A phenylalanine on a β-strand of prefoldin subunit 2 from Acanthoscelides obtectus is the landmark of this site, which also takes in a pair of arginines and a partly acidic helix. The binder is a 72-residue miniprotein. Every structure and every effect on binding here comes from computation, not experiment.

Target: MSSNPKKKAEILNAFQALRQEQRALSSKLSEIEQDLNEHKMVIDTLKNVNEDRRCFRLVGGILTERKVKDVLPALLTNQLKLIELIAKLNEQILKKGQEINEYREKHNINFVGLDTPKAEEPQAATPSEPRGNVLVS

Starting binder: NEIEIILKMMAKAEKYLESKGLEYLAVGDNAVVIIFPDDDEDSEISEEEREKIKKMLKKLVKLRKLLRKLLQ

This is the structural model for those sequences.
Amino acid sequence: MSSNPKKKAEILNAFQALRQEQRALSSKLSEIEQDLNEHKMVIDTLKNVNEDRRCFRLVGGILTERKVKDVLPALLTNQLKLIELIAKLNEQILKKGQEINEYREKHNINFVGLDTPKAEEPQAATPSEPRGNVLVS
Amino acid sequence: NEIEIILKMMAKAEKYLESKGLEYLAVGDNAVVIIFPDDDEDSEISEEEREKIKKMLKKLVKLRKLLRKLLQ
């Protein structure tokens, strides 16, 4: 019979899927912002070290011996890529939020207790540092 | 609890590196290790010691990834 309850469930499932996508984007943004902050800290540390000093770099499970002067440009290049990725993620999060609001209004979804996802504070906006590694530098 | 165990394991690995004159610097999912100024010159690290450093760094990267997941 009536597709009313079935259609309502489909609408709510689609709404929750949109919110899940936005949460996943926000989580990814937080990871990338933490990576950017780590790059900033390590770049600052290496700038204060003799550029000819030897060091080891582990990338993708491969350990290579480098000098500081060779590592700094690689980190700076990665930092720029992270900045660009952050900008793209922020744009995607904004677009998803608009999509969520439009869907909510189109289907008159106003649940008490359904968290409006408070994108007001993307977790990535706070500087959160992994413990232990960064503090020692 | 699980987070504190991971932090202790990471601290232990970092102390091992420090005892060899090395400092671990985390960068995303990877690592950089600076050889402190030891002076030296000798500067050659044996192949055996290089393998121990590699194992320790891989361990630190894995523990750090696990910690980041637990803190989310």
């Amino acid at each position: 019979m009536s597709s009313n309850p079935k259609k309502k469930a489909e609408i709510l499932n689609a709404f929750q899927a949109l919110r899940q996508e936005q949460r996943a984007l926000s989580s990814k943004l937080s990871e990338i912002e933490q990576d950017l902050n780590e790059h900033k800290m390590v770049i600052d540390t290496l700038k204060n070290v003799n550029e000819d000093r030897r060091c080891f770099r582990l990338v993708g499970g491969i350990l290579t011996e480098r000098k500081v002067k060779d590592v700094l440009p690689a980190l700076l290049t990665n930092q720029l890529k992270l900045i660009e990725l952050i900008a793209k993620l922020n744009e995607q999060i904004l677009k998803k939020g608009q999509e969520i609001n439009e869907y909510r209004e189109k289907h008159n979804i106003n649940f008490v207790g359904l968290d409006t996802p408070k994108a007001e504070e993307p977790q990535a906006a706070t500087p959160s540092e992994p413990r232990g590694n960064v503090l020692v530098s | 609890n699980e987070i504190e165990i991971i932090l202790k394991m990471m601290a232990k690995a970092e102390k091992y590196l420090e005892s060899k004159g090395l400092e671990y610097l985390a960068v995303g999912d990877n690592a950089v290790v600076i050889i402190f100024p030891d002076d030296d010159e000798d500067s050659e690290i044996s192949e055996e010691e290089r393998e121990k450093i590699k194992k320790m760094l891989k361990k630190l990267v894995k523990l750090r990834k696990l910690l980041r997941k637990l803190l989310q």

At the outset, binder I45, R50 and I53 surround that phenylalanine, target F56. The binder's first strand lies against target H39 and V42, its second meets the backbone of target L58, and its second helix reaches target D35 and E38. Each mutant is made from the incumbent, the best design so far, and all mutations are in the binder.

We begin with Y24→I, E44→R and R64→Y. Only R64 has a steady partner, forming a salt bridge with target E38. The predicted interaction loses a great deal of strength against the incumbent. No reliable pose emerges, so the lost bridge is only a suspect.

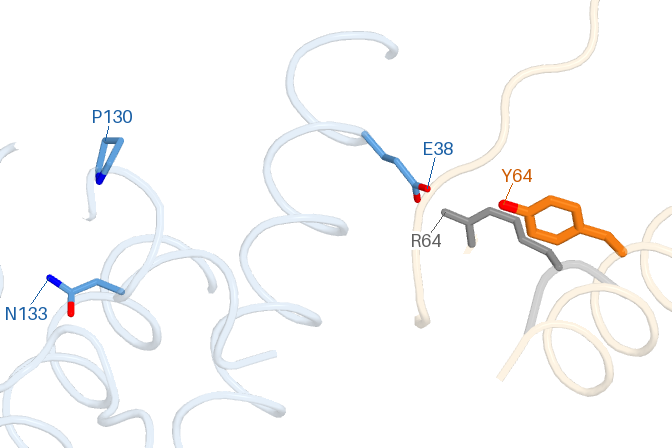
R64→Y near target E38, with the old side chain gray, the new one orange and target residues blue. In every panel, a dashed line is a polar contact in that particular model; the description keeps to bonds found in a majority of the models.

I35→E replaces a second-strand residue that grazes target R53, R54 and C55. Modelled binding is worse than the incumbent's. The glutamate makes a salt bridge and a backbone hydrogen bond with target R54, but binder R50 and I53 leave target F56, which may outweigh those gains.

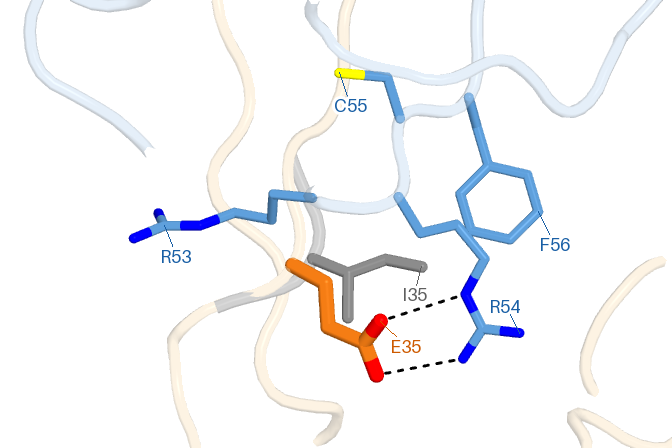
I35→E beside target R53, R54, C55 and F56.

Next come E14→Q, V27→Q and V33→W. E14 has no steady partner, V27 rests on target H39 and V42, and V33 brushes target C55 and F56. The computed verdict is reduced binding. Q27 hydrogen-bonds to target H39 but gives up target V42, while W33 spreads over a patch including target V42, V71 and L75. Either a polar residue at 27 or excess bulk at 33 could be responsible.

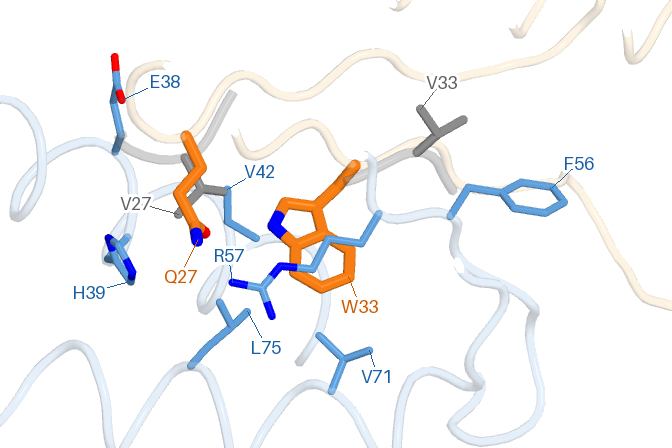
V33→W and V27→Q among target H39, V42, F56, R57, V71 and L75.

L7→E, A26→E and R64→E replace a residue off the interface, one grazing target E38 and V42, and the arginine bridging to target E38. This mutant is expected to be far less able to bind. Its pose is too uncertain to read, though repulsion from the acidic helix is plausible.

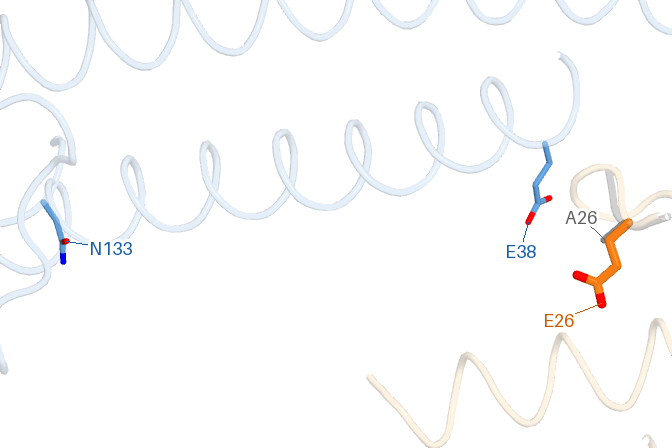
A26→E with target E38 and N133.

In L25→V, N30→M and K54→Q, the old leucine touches target V42, the asparagine skims target L58 to G60, and the lysine lies on target L63. The modelled interaction weakens. Q54 adds hydrogen bonds to the target backbone, but binder A31 loses its bond to target L58, and binder R50 loses target F56 and E65, apparently a poor trade.

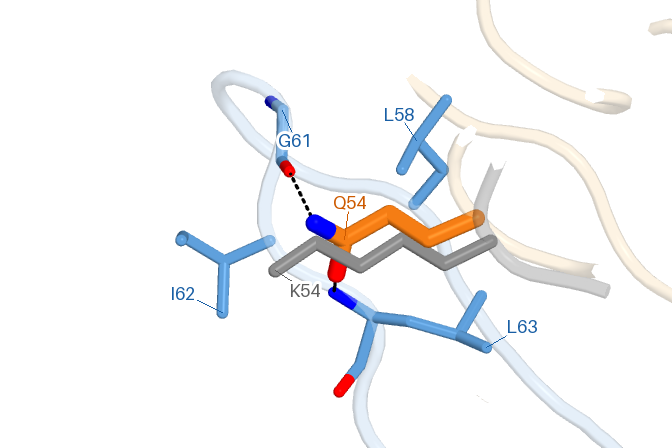
K54→Q near target L58, G61, I62 and L63.

G28→D, A31→M and V32→I enlarge three residues. The backbones of G28 and A31 bond to target E38 and L58 respectively, and V32 grazes target F56 and R57. Predicted binding falls below the incumbent's. M31 finds new packing and I32 takes over the bond to target L58, but D28 loses the glycine's bond and sits near target D35, where like charges probably repel.

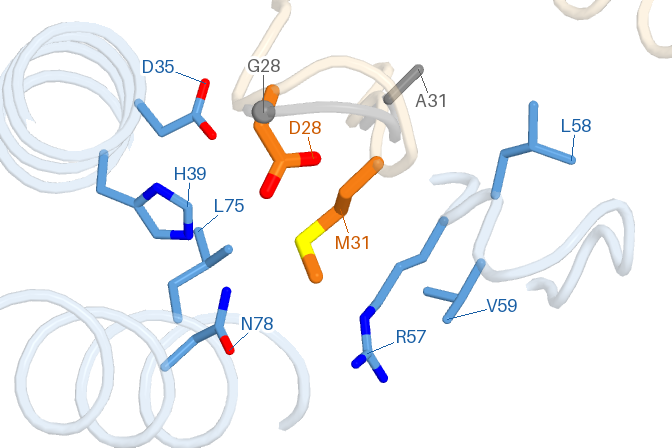
A31→M and G28→D with target D35, H39, R57, V59 and L75.

F36→L alters a loop residue that only just reaches target R53. The computed verdict is improved binding, and this becomes the incumbent. The leucine has no steady target contact, although binder V32 now touches target C55. Perhaps the smaller side chain lets the adjoining strand settle.

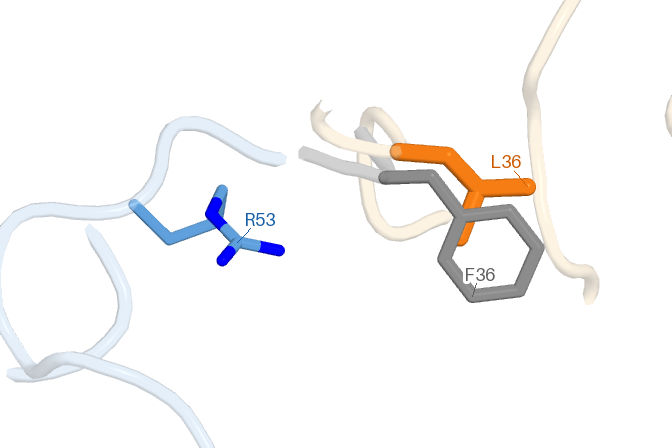
F36→L beside target R53.

On that background come A26→P, I34→A and D38→E. A26 skims target E38 and V42, I34 rests on target L46, and D38 has no steady partner. The mutant is expected to bind better, and all three mutations carry forward. Binder A34 and V32 now pair their backbones with target F56 and L58, the latter replacing the bond from binder A31, and binder E38 forms a salt bridge with target R53. Better strand pairing is an attractive explanation, but no mutation is isolated.

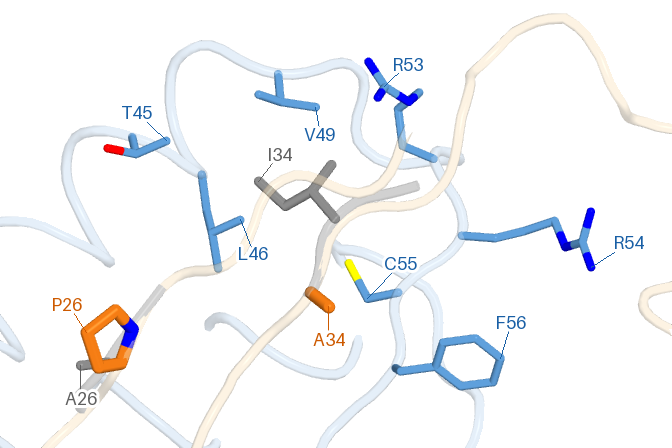
I34→A and A26→P with target T45, L46, C55 and F56.

L25→R, N30→D and I53→V change residues that respectively touch target V42 and T45, skim target L58 to G60, and rest on target F56. The predicted interaction loses strength against the incumbent. R25 keeps only target V42, and binder V27 and I45 slip off target H39 and F56. Thinner packing may be the cost.

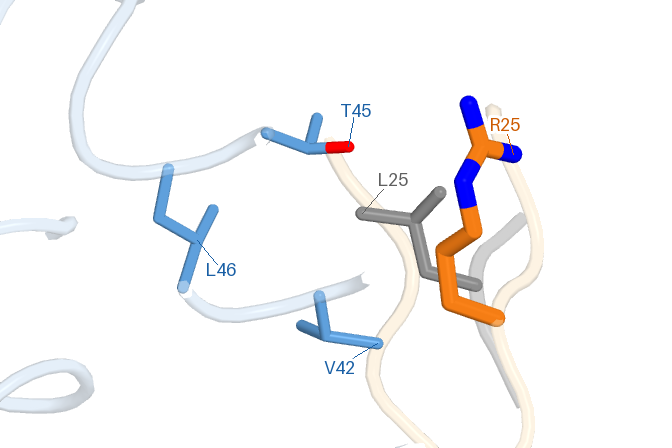
L25→R against target V42, T45 and L46.

Now take E23→D, N30→I and E38→D. E23 grazes target T45, N30 brushes target L58 to G60, and binder E38 bridges to target R53. Modelled binding is far worse than the incumbent's. The shorter D38 still touches target R53 but loses the salt bridge, and I30 gains nothing. These modest changes hardly explain so large a drop.

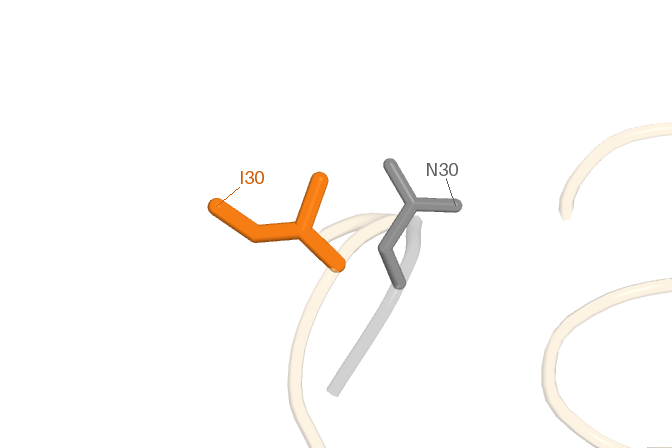
N30→I, with no target residue close enough to draw.

N30→D, E38→R and I53→R again alter the lightly engaged asparagine and the bridge to target R53, along with a contact on target F56. The computed verdict is essentially unchanged binding, so the incumbent stays. D30 gains a backbone bond with target G60, while the arginine at 38 approaches a like charge and the one at 53 has no steady contact. Gains may offset losses, and the salt bridge looks dispensable here.

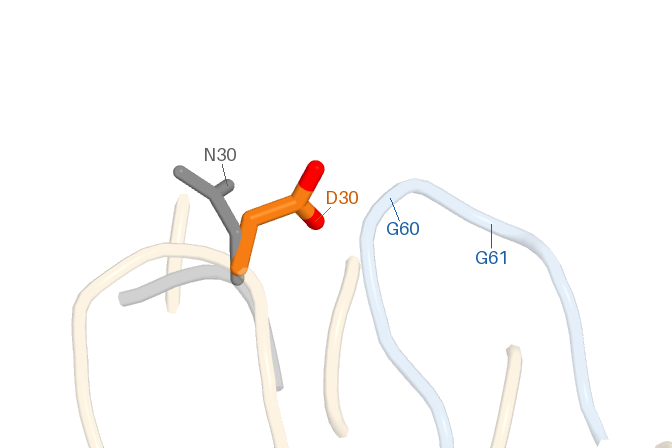
N30→D beside target G60 and G61.

With D40→E, I53→V and L57→F, the old aspartate grazes target R54, the isoleucine touches target F56, and the leucine skims target L58 and L63. The mutant is predicted to be much less able to bind. E40 has no steady partner, V53 keeps target F56, and F57 meets target F56 and L63. The new ring might crowd this region, but the contacts show no clear cause.

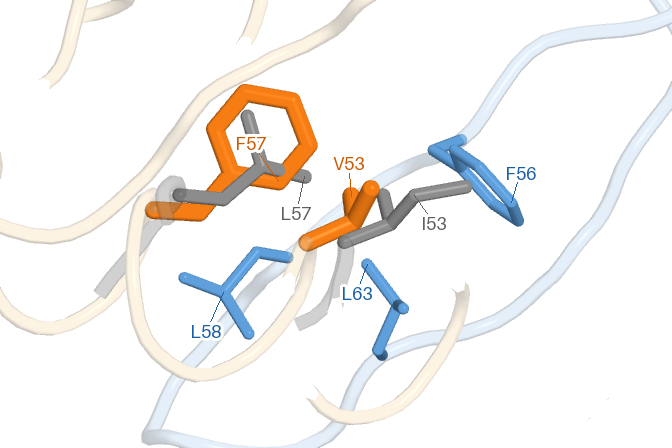
L57→F and I53→V around target F56, L58 and L63.

D29→A, V33→I and R64→N replace an unengaged loop residue, a contact on target C55 and a salt bridge to target E38. The modelled interaction gains strength, giving a new incumbent. The A29 backbone bonds to target D35, I33 extends to target R57 and V71, and N64 hydrogen-bonds to target E38. Removing an acid near the acidic helix and modestly enlarging position 33 may both help.

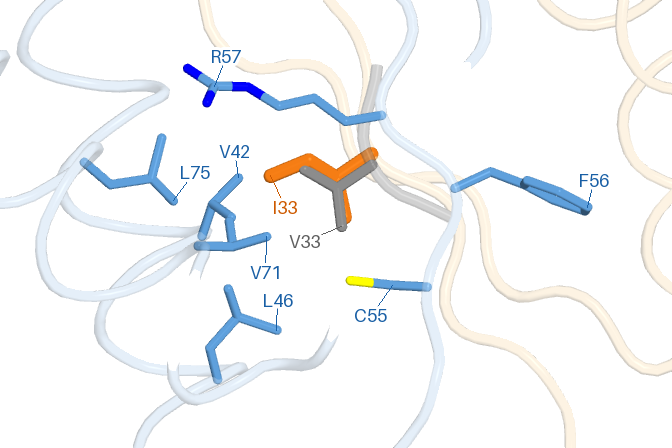
V33→I among target C55, R57, V71 and their neighbours.

I45→T, I53→V and K54→D affect two contacts on target F56 and one on target L63. Predicted binding is worse than the incumbent's. V53 and D54 keep their partners, but T45 only brushes target F56, suggesting a loss of hydrophobic cover on the ring.

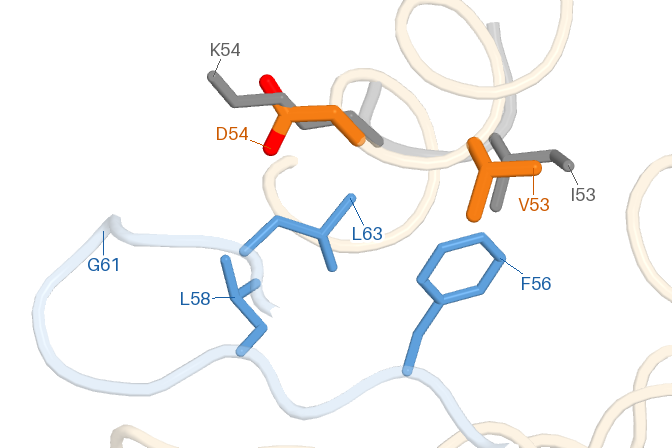
K54→D and I53→V with target F56, L58, G61 and L63.

E38→S shortens a binder residue that by now lies against target R53 without a salt bridge. The computed verdict is about the same binding, and the mutation is not kept. Serine scarcely reaches that arginine, so this packing seems to contribute little.

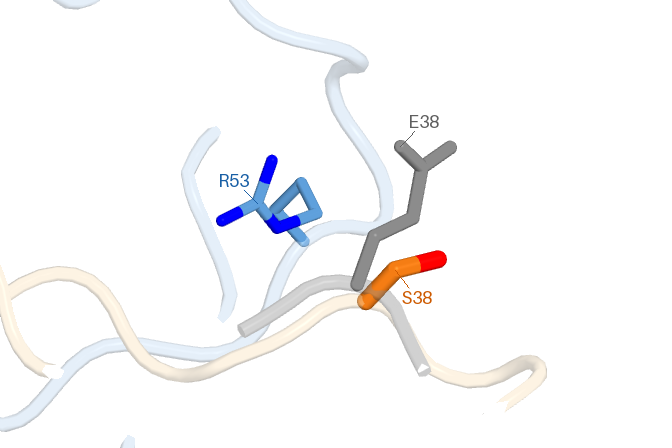
E38→S near target R53.

E41→Y changes a loop residue in glancing contact with target R54. The mutant is expected to bind about as well as the incumbent, which stays. Tyrosine touches just as lightly, consistent with a tolerant position at the rim.

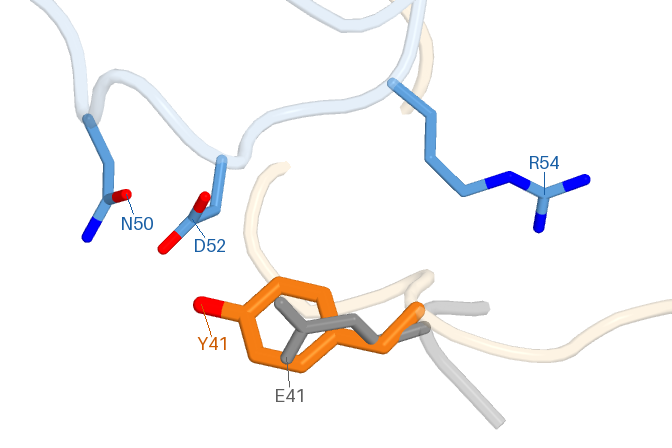
E41→Y near target N50, D52 and R54.

In G28→N, A31→L and P37→D, the glycine bonds through its backbone to target E38, the alanine skims target L58 and V59, and the proline grazes target R53. The predicted interaction weakens sharply. N28 presses on target D35 and H39 and L31 on target R57, while the backbone bonds from binder 28 and 29 disappear. A side chain at 28 probably obstructs close approach, though both mutants testing this also enlarge position 31.

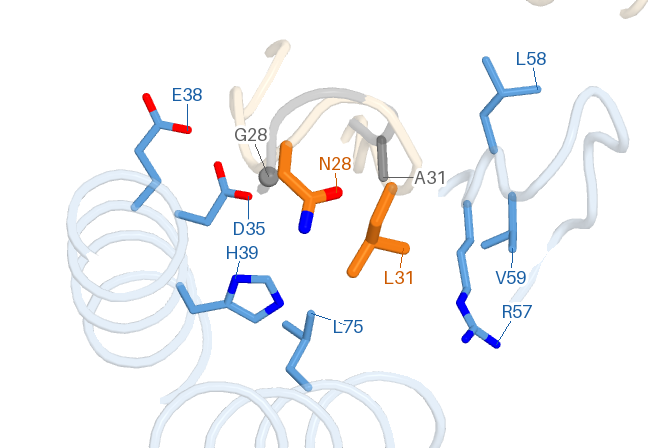
G28→N and A31→L with target D35, E38, H39 and R57.

R68→Q replaces an arginine that forms salt bridges with target D35 and E38, bonds to the backbone of target E31 and lies along target Q34. Modelled binding is worse than the incumbent's. Glutamine merely brushes target Q34, and binder A29 and N64 lose their hydrogen bonds too. This single mutation argues that the acidic patch favors a long, positive side chain.

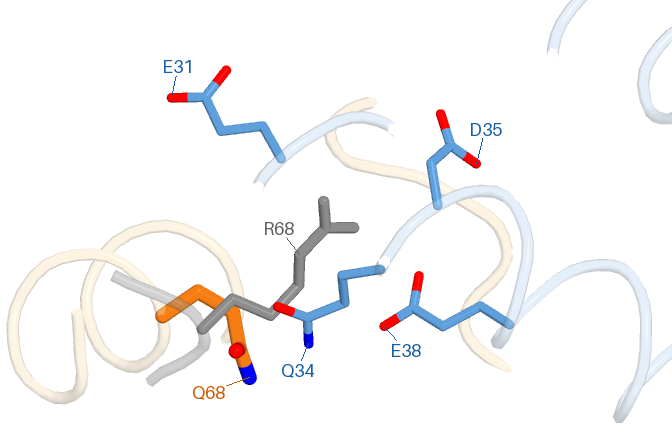
R68→Q facing target E31, Q34, D35 and E38.

V32→A, E41→L and R50→V come together. V32 meets target L58 through backbone and side chain, E41 grazes target R54, and R50 now touches and hydrogen-bonds to target L63. The computed verdict is improved binding, and all three are kept. A32 retains the backbone bond, L41 stays peripheral, and V50 settles on target F56. Added hydrophobic cover there is a plausible cause, though it cannot be separated from the other mutations.

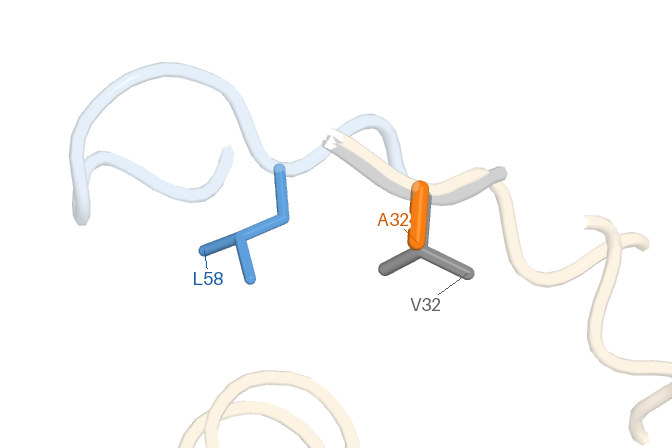
V32→A beside target L58.

This mutant is the best overall and is predicted to bind far better than the start, with a confidently modelled interface. It carries A26→P, D29→A, V32→A, V33→I, I34→A, F36→L, D38→E, E41→L, R50→V and R64→N.

Final binder: NEIEIILKMMAKAEKYLESKGLEYLPVGANAAIAILPEDDLDSEISEEEVEKIKKMLKKLVKLNKLLRKLLQ

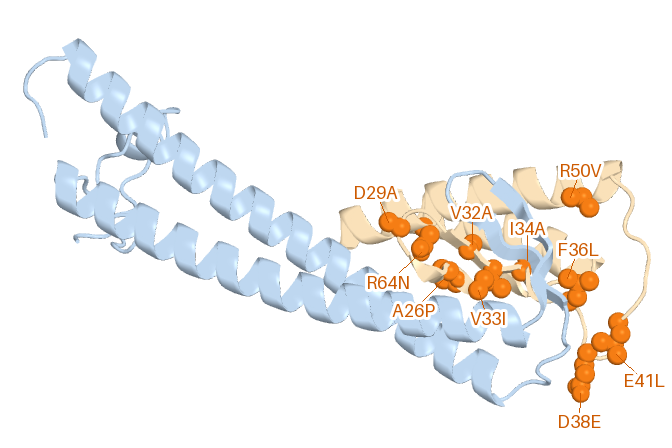
The final complex, with the target pale blue, the binder pale orange and side chains that differ from the start as orange spheres.

The predictions favor a binder that pairs with the target's strand and covers its phenylalanine. In the final model, binder A32, A34 and L36 make backbone bonds with target L58, F56 and R54, so small side chains suffice at 32 and 34, and leucine is preferred to phenylalanine at 36. Aliphatic residues at binder 45, 50 and 53 surround target F56, and moderate hydrophobes at 25, 27 and 33 suit the surface around target V42 and C55. Against the acidic helix, the models favor glycine at binder 28, a neutral residue at 29, a hydrogen-bond donor such as asparagine at 64 and, on the most direct evidence, arginine at 68. Binder positions 38 and 41 tolerate some variety.

The predictions disfavor glutamate at binder 35 and glutamine at 68. Less certainly, because these mutations came in groups, they also disfavor acids facing target D35 and E38, larger side chains at binder 28 and 31, aromatic rings at 33 and 57, and polar replacements at 27 and 45.